# Substitutions in a minibinder against a Verrucomicrobiales acylphosphatase

The target is acylphosphatase from a Verrucomicrobiales bacterium: MTKRIHVYFSGHVQGIGFRYSVKQLSLEFEVTGWVKNLPDGRVEMVAEGVNSELEAFQSAIPDAGLRRFIHKTDSNWSQGTGEFKGFEIVR

The starting design is a 92-residue minibinder: QKIFLANISEEVKKKLLKEYKSIFDKNPELKKKLKNIVKESKTLKELNEKLAELRLEFKEFIVKANGGEVDPIVLAELFDDLVEEYVEEFFQ

Every structure and binding effect described here is predicted by computation, not measured.

## Val87Ala

Val87, in helix 5 of the binder, packs against the target's Tyr20. Replacing it with alanine greatly improves predicted affinity. Ala87 still touches Tyr20, so the contacts alone do not explain the gain, though a smaller side chain may let the helix settle more comfortably against the ring. This mutant becomes the parent, the design on which further substitutions are made.

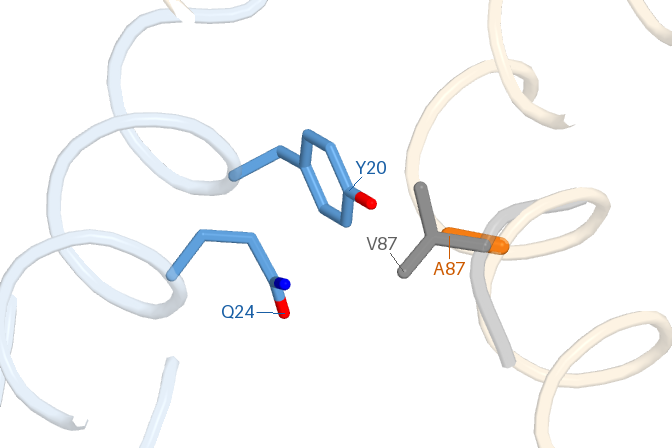
Val87Ala beside target Tyr20 and Gln24, with the old side chain in gray, the new one in orange and target residues in blue. Here and below, any dashes link polar atoms that lie close in one sampled model; the text follows the consensus of the predictions, so the two can differ.

## Ala52Glu/Arg55Glu

In binder helix 4, Ala52 grazes the target's Arg68 and Phe69, while Arg55 lies against its Ile16. The double mutant outperforms the parent in predicted binding and replaces it.

Glu52 forms a salt bridge with Arg68, hydrogen-bonds to His12 and packs against His12, Ile16 and Phe69. Glu55 rests on target Gly15. Nearby, binder Glu49 also pairs with Arg68, and binder Asn48 trades a hydrogen bond to the Ala64 backbone for one to the Ile16 backbone. Better charge complementarity may help, but neither substitution can be credited alone.

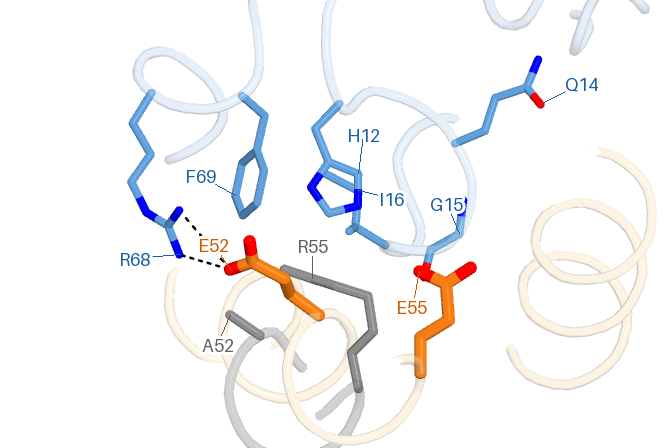
Ala52Glu/Arg55Glu with target His12, Gly15, Ile16, Arg68 and Phe69.

## Glu84Asp

Binder Glu84, in helix 5, forms salt bridges with target Arg19 and Arg91 and packs against Arg19 and Ile89. With aspartate here, the modelled complex is much less stable. The salt bridges survive, but the packing is lost. Charge alone therefore seems insufficient, and glutamate's extra methylene probably supplies useful reach and nonpolar contact.

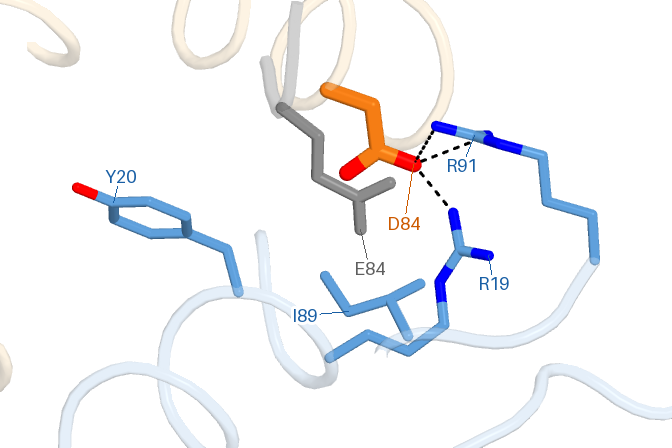
Glu84Asp with target Arg19, Ile89 and Arg91.

## Glu49Asp/Asp80Phe

Binder Glu49 pairs with target Arg68. Asp80, in helix 5, hydrogen-bonds to target Asn37 and to the backbone of the Gly15–Ile16–Gly17 loop. Relative to the parent, predicted binding deteriorates sharply, and no reliable bound structure emerges. A carboxylate suits a loop lined with backbone NH groups, whereas a phenyl ring cannot take over those bonds. That is the likelier cause, although shortening residue 49 may contribute.

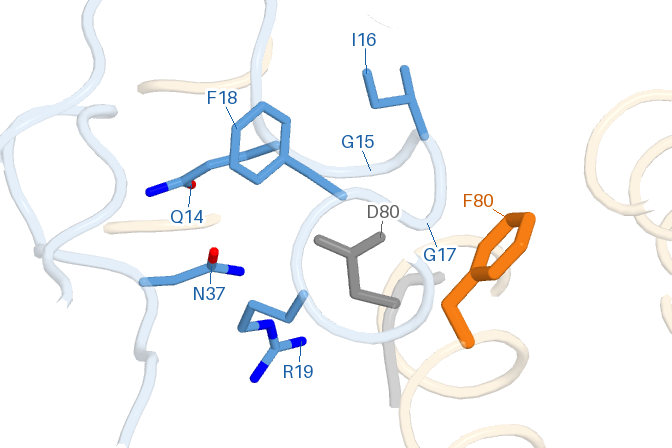
Asp80Phe with target Gly15, Ile16, Gly17 and Asn37.

## Asp81Gln

Binder Asp81, in helix 5, makes salt bridges with target Arg19 and Arg91. Substituting neutral glutamine leaves predicted affinity essentially as it is. Gln81 merely packs against Arg91, so those salt bridges appear dispensable, perhaps because binder Glu77 and Glu84 already supply negative charge here. The parent is retained.

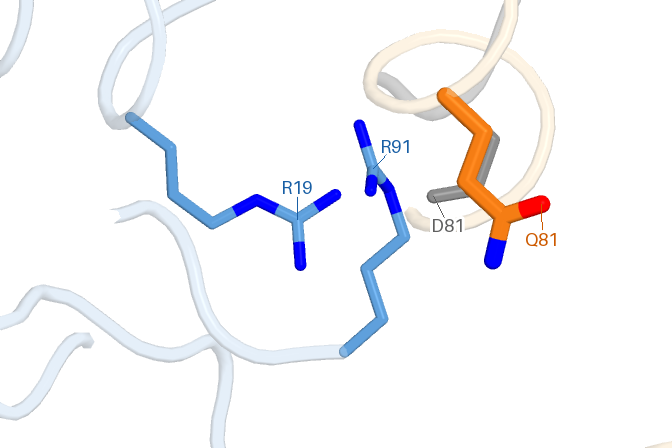
Asp81Gln with target Arg19 and Arg91.

## Glu52Phe/Glu84Tyr

Both binder glutamates combine packing with salt bridges, Glu52 to target Arg68 and Glu84 to Arg19 and Arg91. The binder bearing aromatic rings in their place is predicted to fall far short of the parent.

Phe52 still packs against His12, Ile16 and Phe69, and Tyr84 against Ile89, but their salt bridges vanish, as does that of binder Glu49. Packing apparently cannot make up for the lost charges, though the two sites are not tested separately.

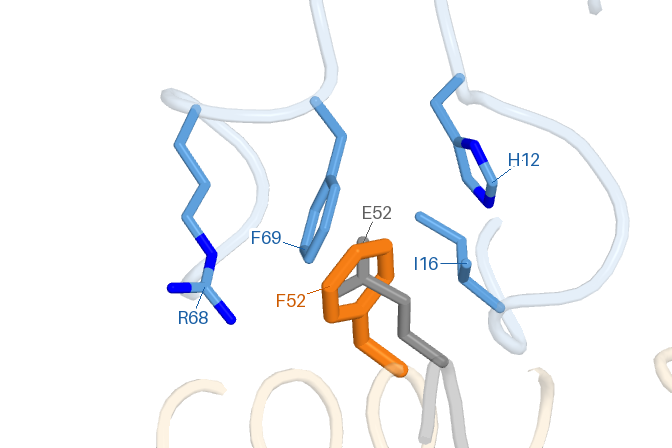
Glu52Phe with target His12, Ile16, Arg68 and Phe69.

## Leu51Ile/Glu84Thr

Leu51, in binder helix 4, packs against target Ile16, while Glu84 spans Arg19, Ile89 and Arg91. Following these substitutions, the complex is predicted to be far less stable. Ile51 keeps its partner, and Thr84 touches Ile89 but pairs with neither arginine. Taken with the aspartate mutant, this suggests that position 84 needs both length and negative charge, although a cost from the branched isoleucine cannot be excluded.

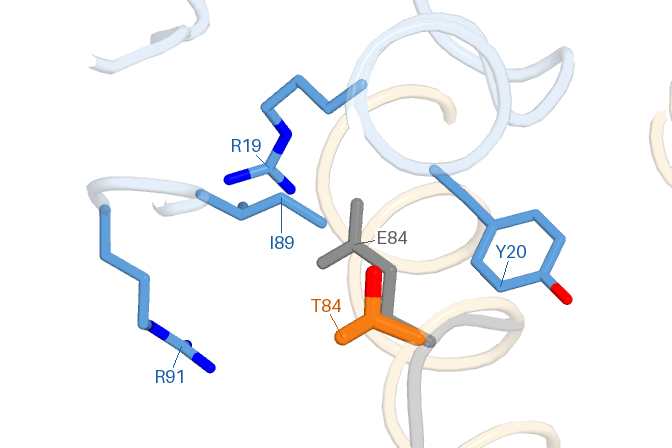
Glu84Thr with target Arg19, Ile89 and Arg91.

## Leu51Tyr

Here binder Leu51, which contacts target Ile16, changes on its own. Computed binding is much poorer than the parent's. Despite its size, Tyr51 only brushes Gly15 and Ile16. Elsewhere in helix 4, Lys45 loses a backbone hydrogen bond to target Ala64, and Glu49 loses its salt bridge with Arg68. The ring probably fits poorly and shifts the helix.

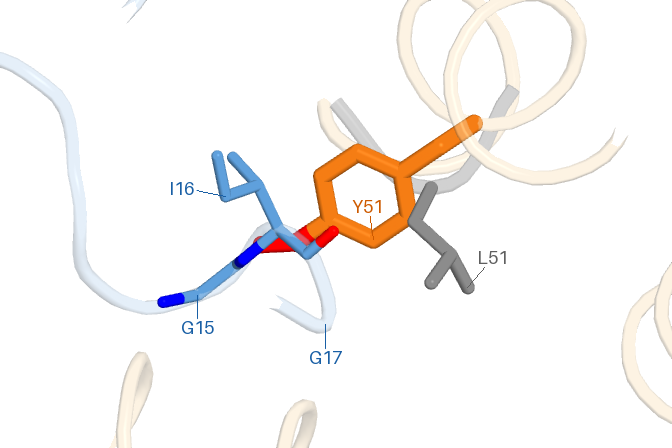
Leu51Tyr with target Gly15, Ile16 and Gly17.

## Glu55Tyr/Asp81Glu

Binder Glu55 rests on target Gly15, and Asp81 pairs with Arg19 and Arg91. Together, the substitutions improve predicted affinity, and the mutant becomes the parent.

Tyr55 packs on Gly15, Glu81 packs on Arg91 without the former salt bridges, and binder Asn48 gains a hydrogen bond to the Gly17 backbone. A flat ring may cover the exposed backbone of a glycine well, but the contribution of each substitution is unresolved.

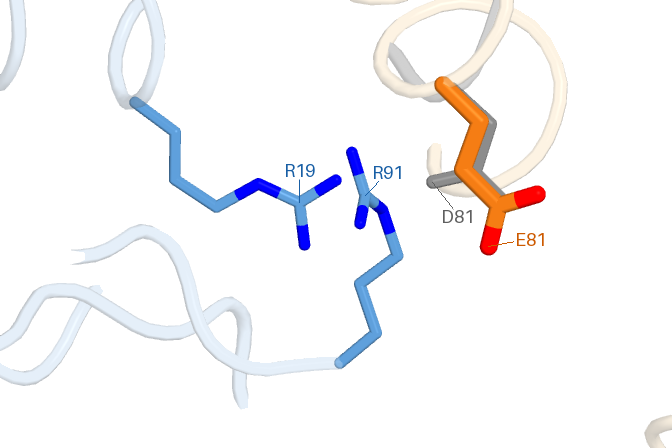
Asp81Glu with target Arg19 and Arg91.

## Ile73Trp/Asp80Thr

Ile73, in binder helix 5, touches target Pro39, while Asp80 bonds to the Gly15–Gly17 backbone and Asn37. This mutant is expected to bind far worse than the parent, and its placement on the target is uncertain. Threonine is polar, but it is uncharged and probably cannot reproduce the carboxylate's hydrogen bonds. This pair alone does not rule out an effect of the tryptophan.

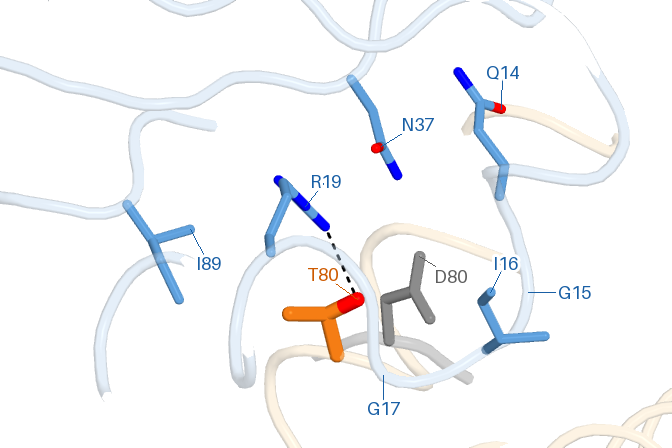
Asp80Thr with target Gly15, Ile16, Gly17 and Asn37.

## Glu52Ala

In the current parent, binder Glu52 pairs with target Arg68 and packs against His12, Ile16 and Phe69. After reversion to alanine, the modelled complex is about equally stable. Of those contacts, Ala52 keeps only Phe69. The glutamate thus seems to add little in this background, perhaps because binder Glu49 also engages Arg68. The parent keeps Glu52.

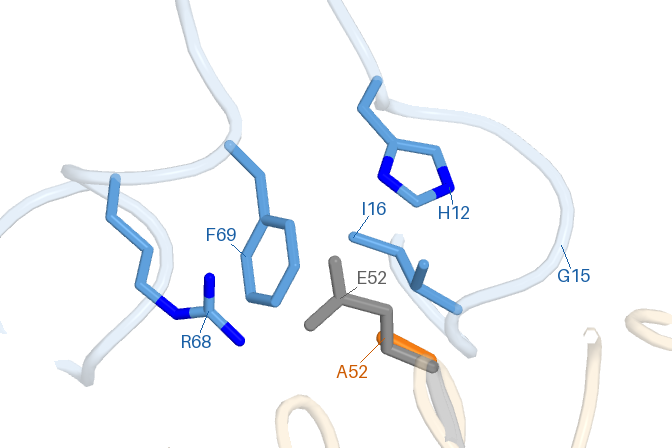
Glu52Ala with target His12, Ile16, Arg68 and Phe69.

## Lys45Met/Ile73Trp

Lys45, in binder helix 4, packs on target Gly65 and makes a backbone-to-backbone hydrogen bond with Ala64, while Ile73 touches Pro39. Predicted binding is practically unchanged, and the parent stays.

Met45 preserves the lysine's contacts. Trp73 keeps Pro39 and adds packing and a hydrogen bond with Leu38, to no evident benefit. Because tryptophan is tolerated here, Asp80Thr probably caused the loss in the earlier pairing.

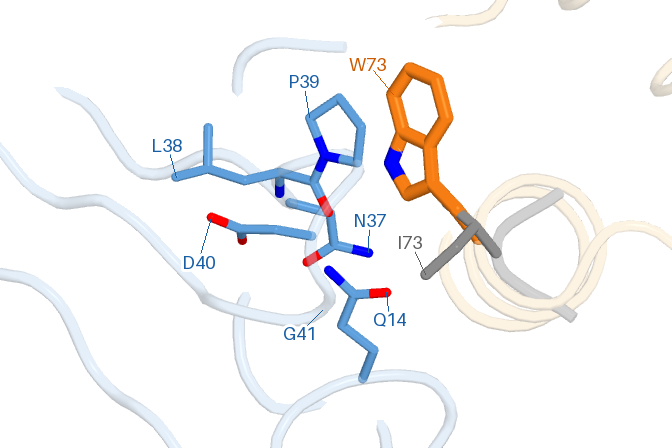
Ile73Trp with target Leu38 and Pro39.

## Ala6Val/Asn48Lys

Ala6, in binder helix 1, lies just within reach of target Pro39. Asn48 hydrogen-bonds to Ser21 and the backbone of Ile16 and Gly17, and packs against Leu66 and Phe69. The substitutions greatly weaken predicted affinity.

Val6 makes no consistent target contact. Lys48 keeps the bonds to Ile16 and Ser21 but loses the one to Gly17, and binder Lys45, Glu49 and Leu51 each lose an interaction. The long, charged lysine may disturb the seating of helix 4, though valine could also affect the binder's fold.

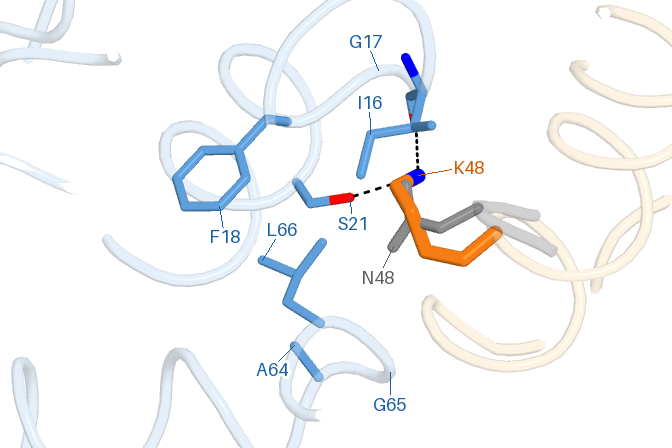
Asn48Lys with target Ile16, Gly17, Ser21 and Leu66.

## Lys45Glu/Glu81Phe

Binder Lys45 meets target Ala64 and Gly65, and Glu81 lies against Arg91. The double mutant performs much like the parent in the prediction and is not carried forward. Both new residues keep these contacts, although binder Asn48 loses its bond to Gly17. Position 45 probably tolerates charge reversal because its hydrogen bond uses the main chain, and position 81 again appears not to need a charge.

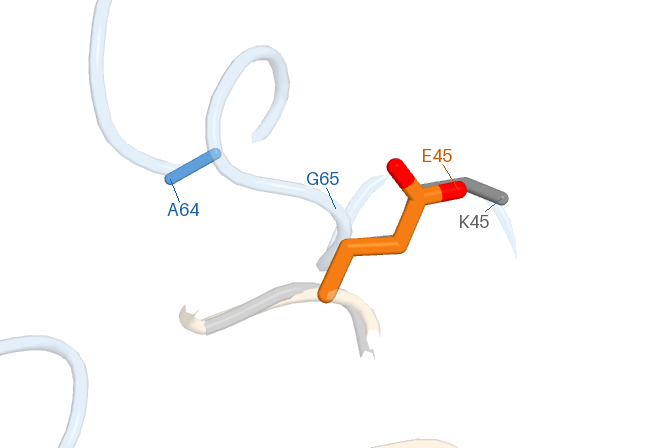
Lys45Glu with target Ala64 and Gly65.

## Glu84Lys/Ala87Ser

Binder Glu84 pairs with target Arg19 and Arg91 and touches Ile89, while Ala87 packs against Tyr20. With lysine and serine in their place, predicted stability drops steeply, and no dependable bound arrangement is found. Lysine would bring a positive charge up to the arginines, making repulsion a plausible cause. The effect of serine beside Tyr20 cannot be separated from it.

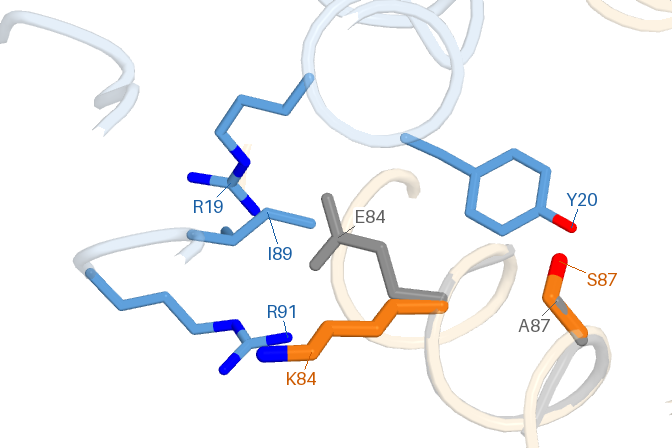
Glu84Lys/Ala87Ser overlaid on the parent's bound structure, with target Arg19, Tyr20, Ile89 and Arg91.

## Ala6Ile/Asp80Leu

Binder Ala6 sits at the fringe of the interface near target Pro39, and Asp80 engages the Gly15–Gly17 loop and Asn37. Computed binding deteriorates severely, leaving no trustworthy model of the complex. Leucine resembles aspartate in shape but cannot accept hydrogen bonds with its side chain. Ile6 may contribute, yet every mutant lacking Asp80 shares this outcome, whatever accompanies it.

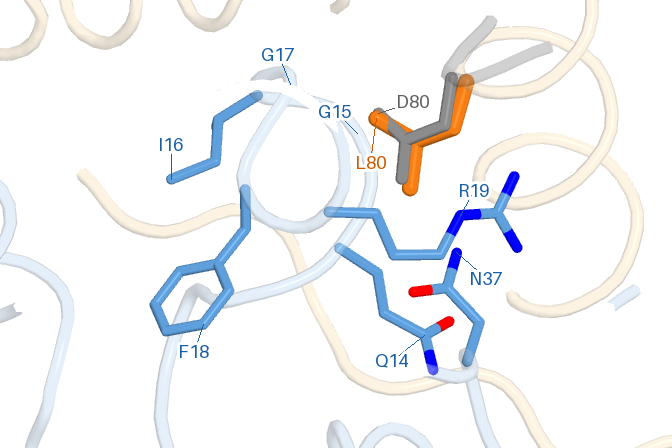
Asp80Leu overlaid on the parent's bound structure, with target Gly15, Ile16, Gly17 and Asn37.

## Leu44Phe/Tyr55Lys

In binder helix 4, Leu44 packs against target Ser21 and Gln24, and Tyr55 against Gly15. These substitutions markedly weaken predicted affinity.

Phe44 exchanges Gln24 for Ala64, and Lys55 hydrogen-bonds to the Gly15 backbone in place of packing there. Between them, binder Asn48 loses its contacts with Gly17 and Leu66, and Glu52 its salt bridge with Arg68. Either substitution, or both, may unsettle the helix.

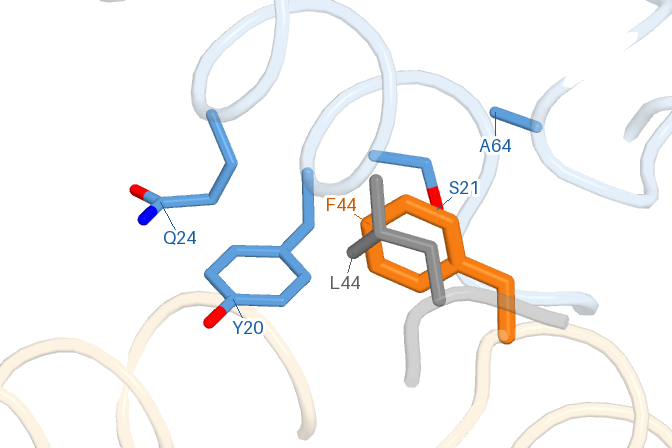
Leu44Phe with target Ser21, Gln24 and Ala64.

## The resulting design

The best design is the parent established by Glu55Tyr/Asp81Glu. It differs from the start by Ala52Glu/Arg55Tyr/Asp81Glu/Val87Ala and is predicted to bind far better, with a confidently modelled interface.

Its sequence is: QKIFLANISEEVKKKLLKEYKSIFDKNPELKKKLKNIVKESKTLKELNEKLEELYLEFKEFIVKANGGEVDPIVLAELFDELVEEYAEEFFQ

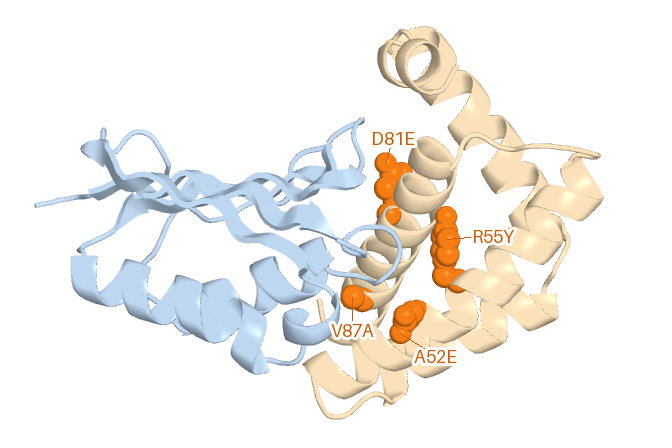
The whole final complex, with the target in pale blue, the binder in pale orange and the side chains that differ from the start as orange spheres.

## What this target wants from a binder

The predictions favor two acidic anchors on binder helix 5. Asp80 bonds to the target's Gly15–Gly17 backbone and Asn37, although its importance is inferred only from double mutants. Glu84 has both the charge to pair with Arg19 and Arg91 and the length to pack against Ile89. Further along, alanine is preferred to valine at position 87, against target Tyr20.

On helix 4, the models favor Leu51 against target Ile16. With less certainty, they also favor Asn48 bonding to the loop and Ser21, Leu44 against Ser21 and Gln24, and Tyr55 over Gly15. Binder positions 45, 52, 73 and 81 tolerate some variation, and extra contacts there need not improve predicted binding.

The predictions argue against uncharged residues at position 80, a shorter, neutral or positive side chain at 84, and a tyrosine ring at 51. Lysine at 48 and added bulk at 44 are also suspect.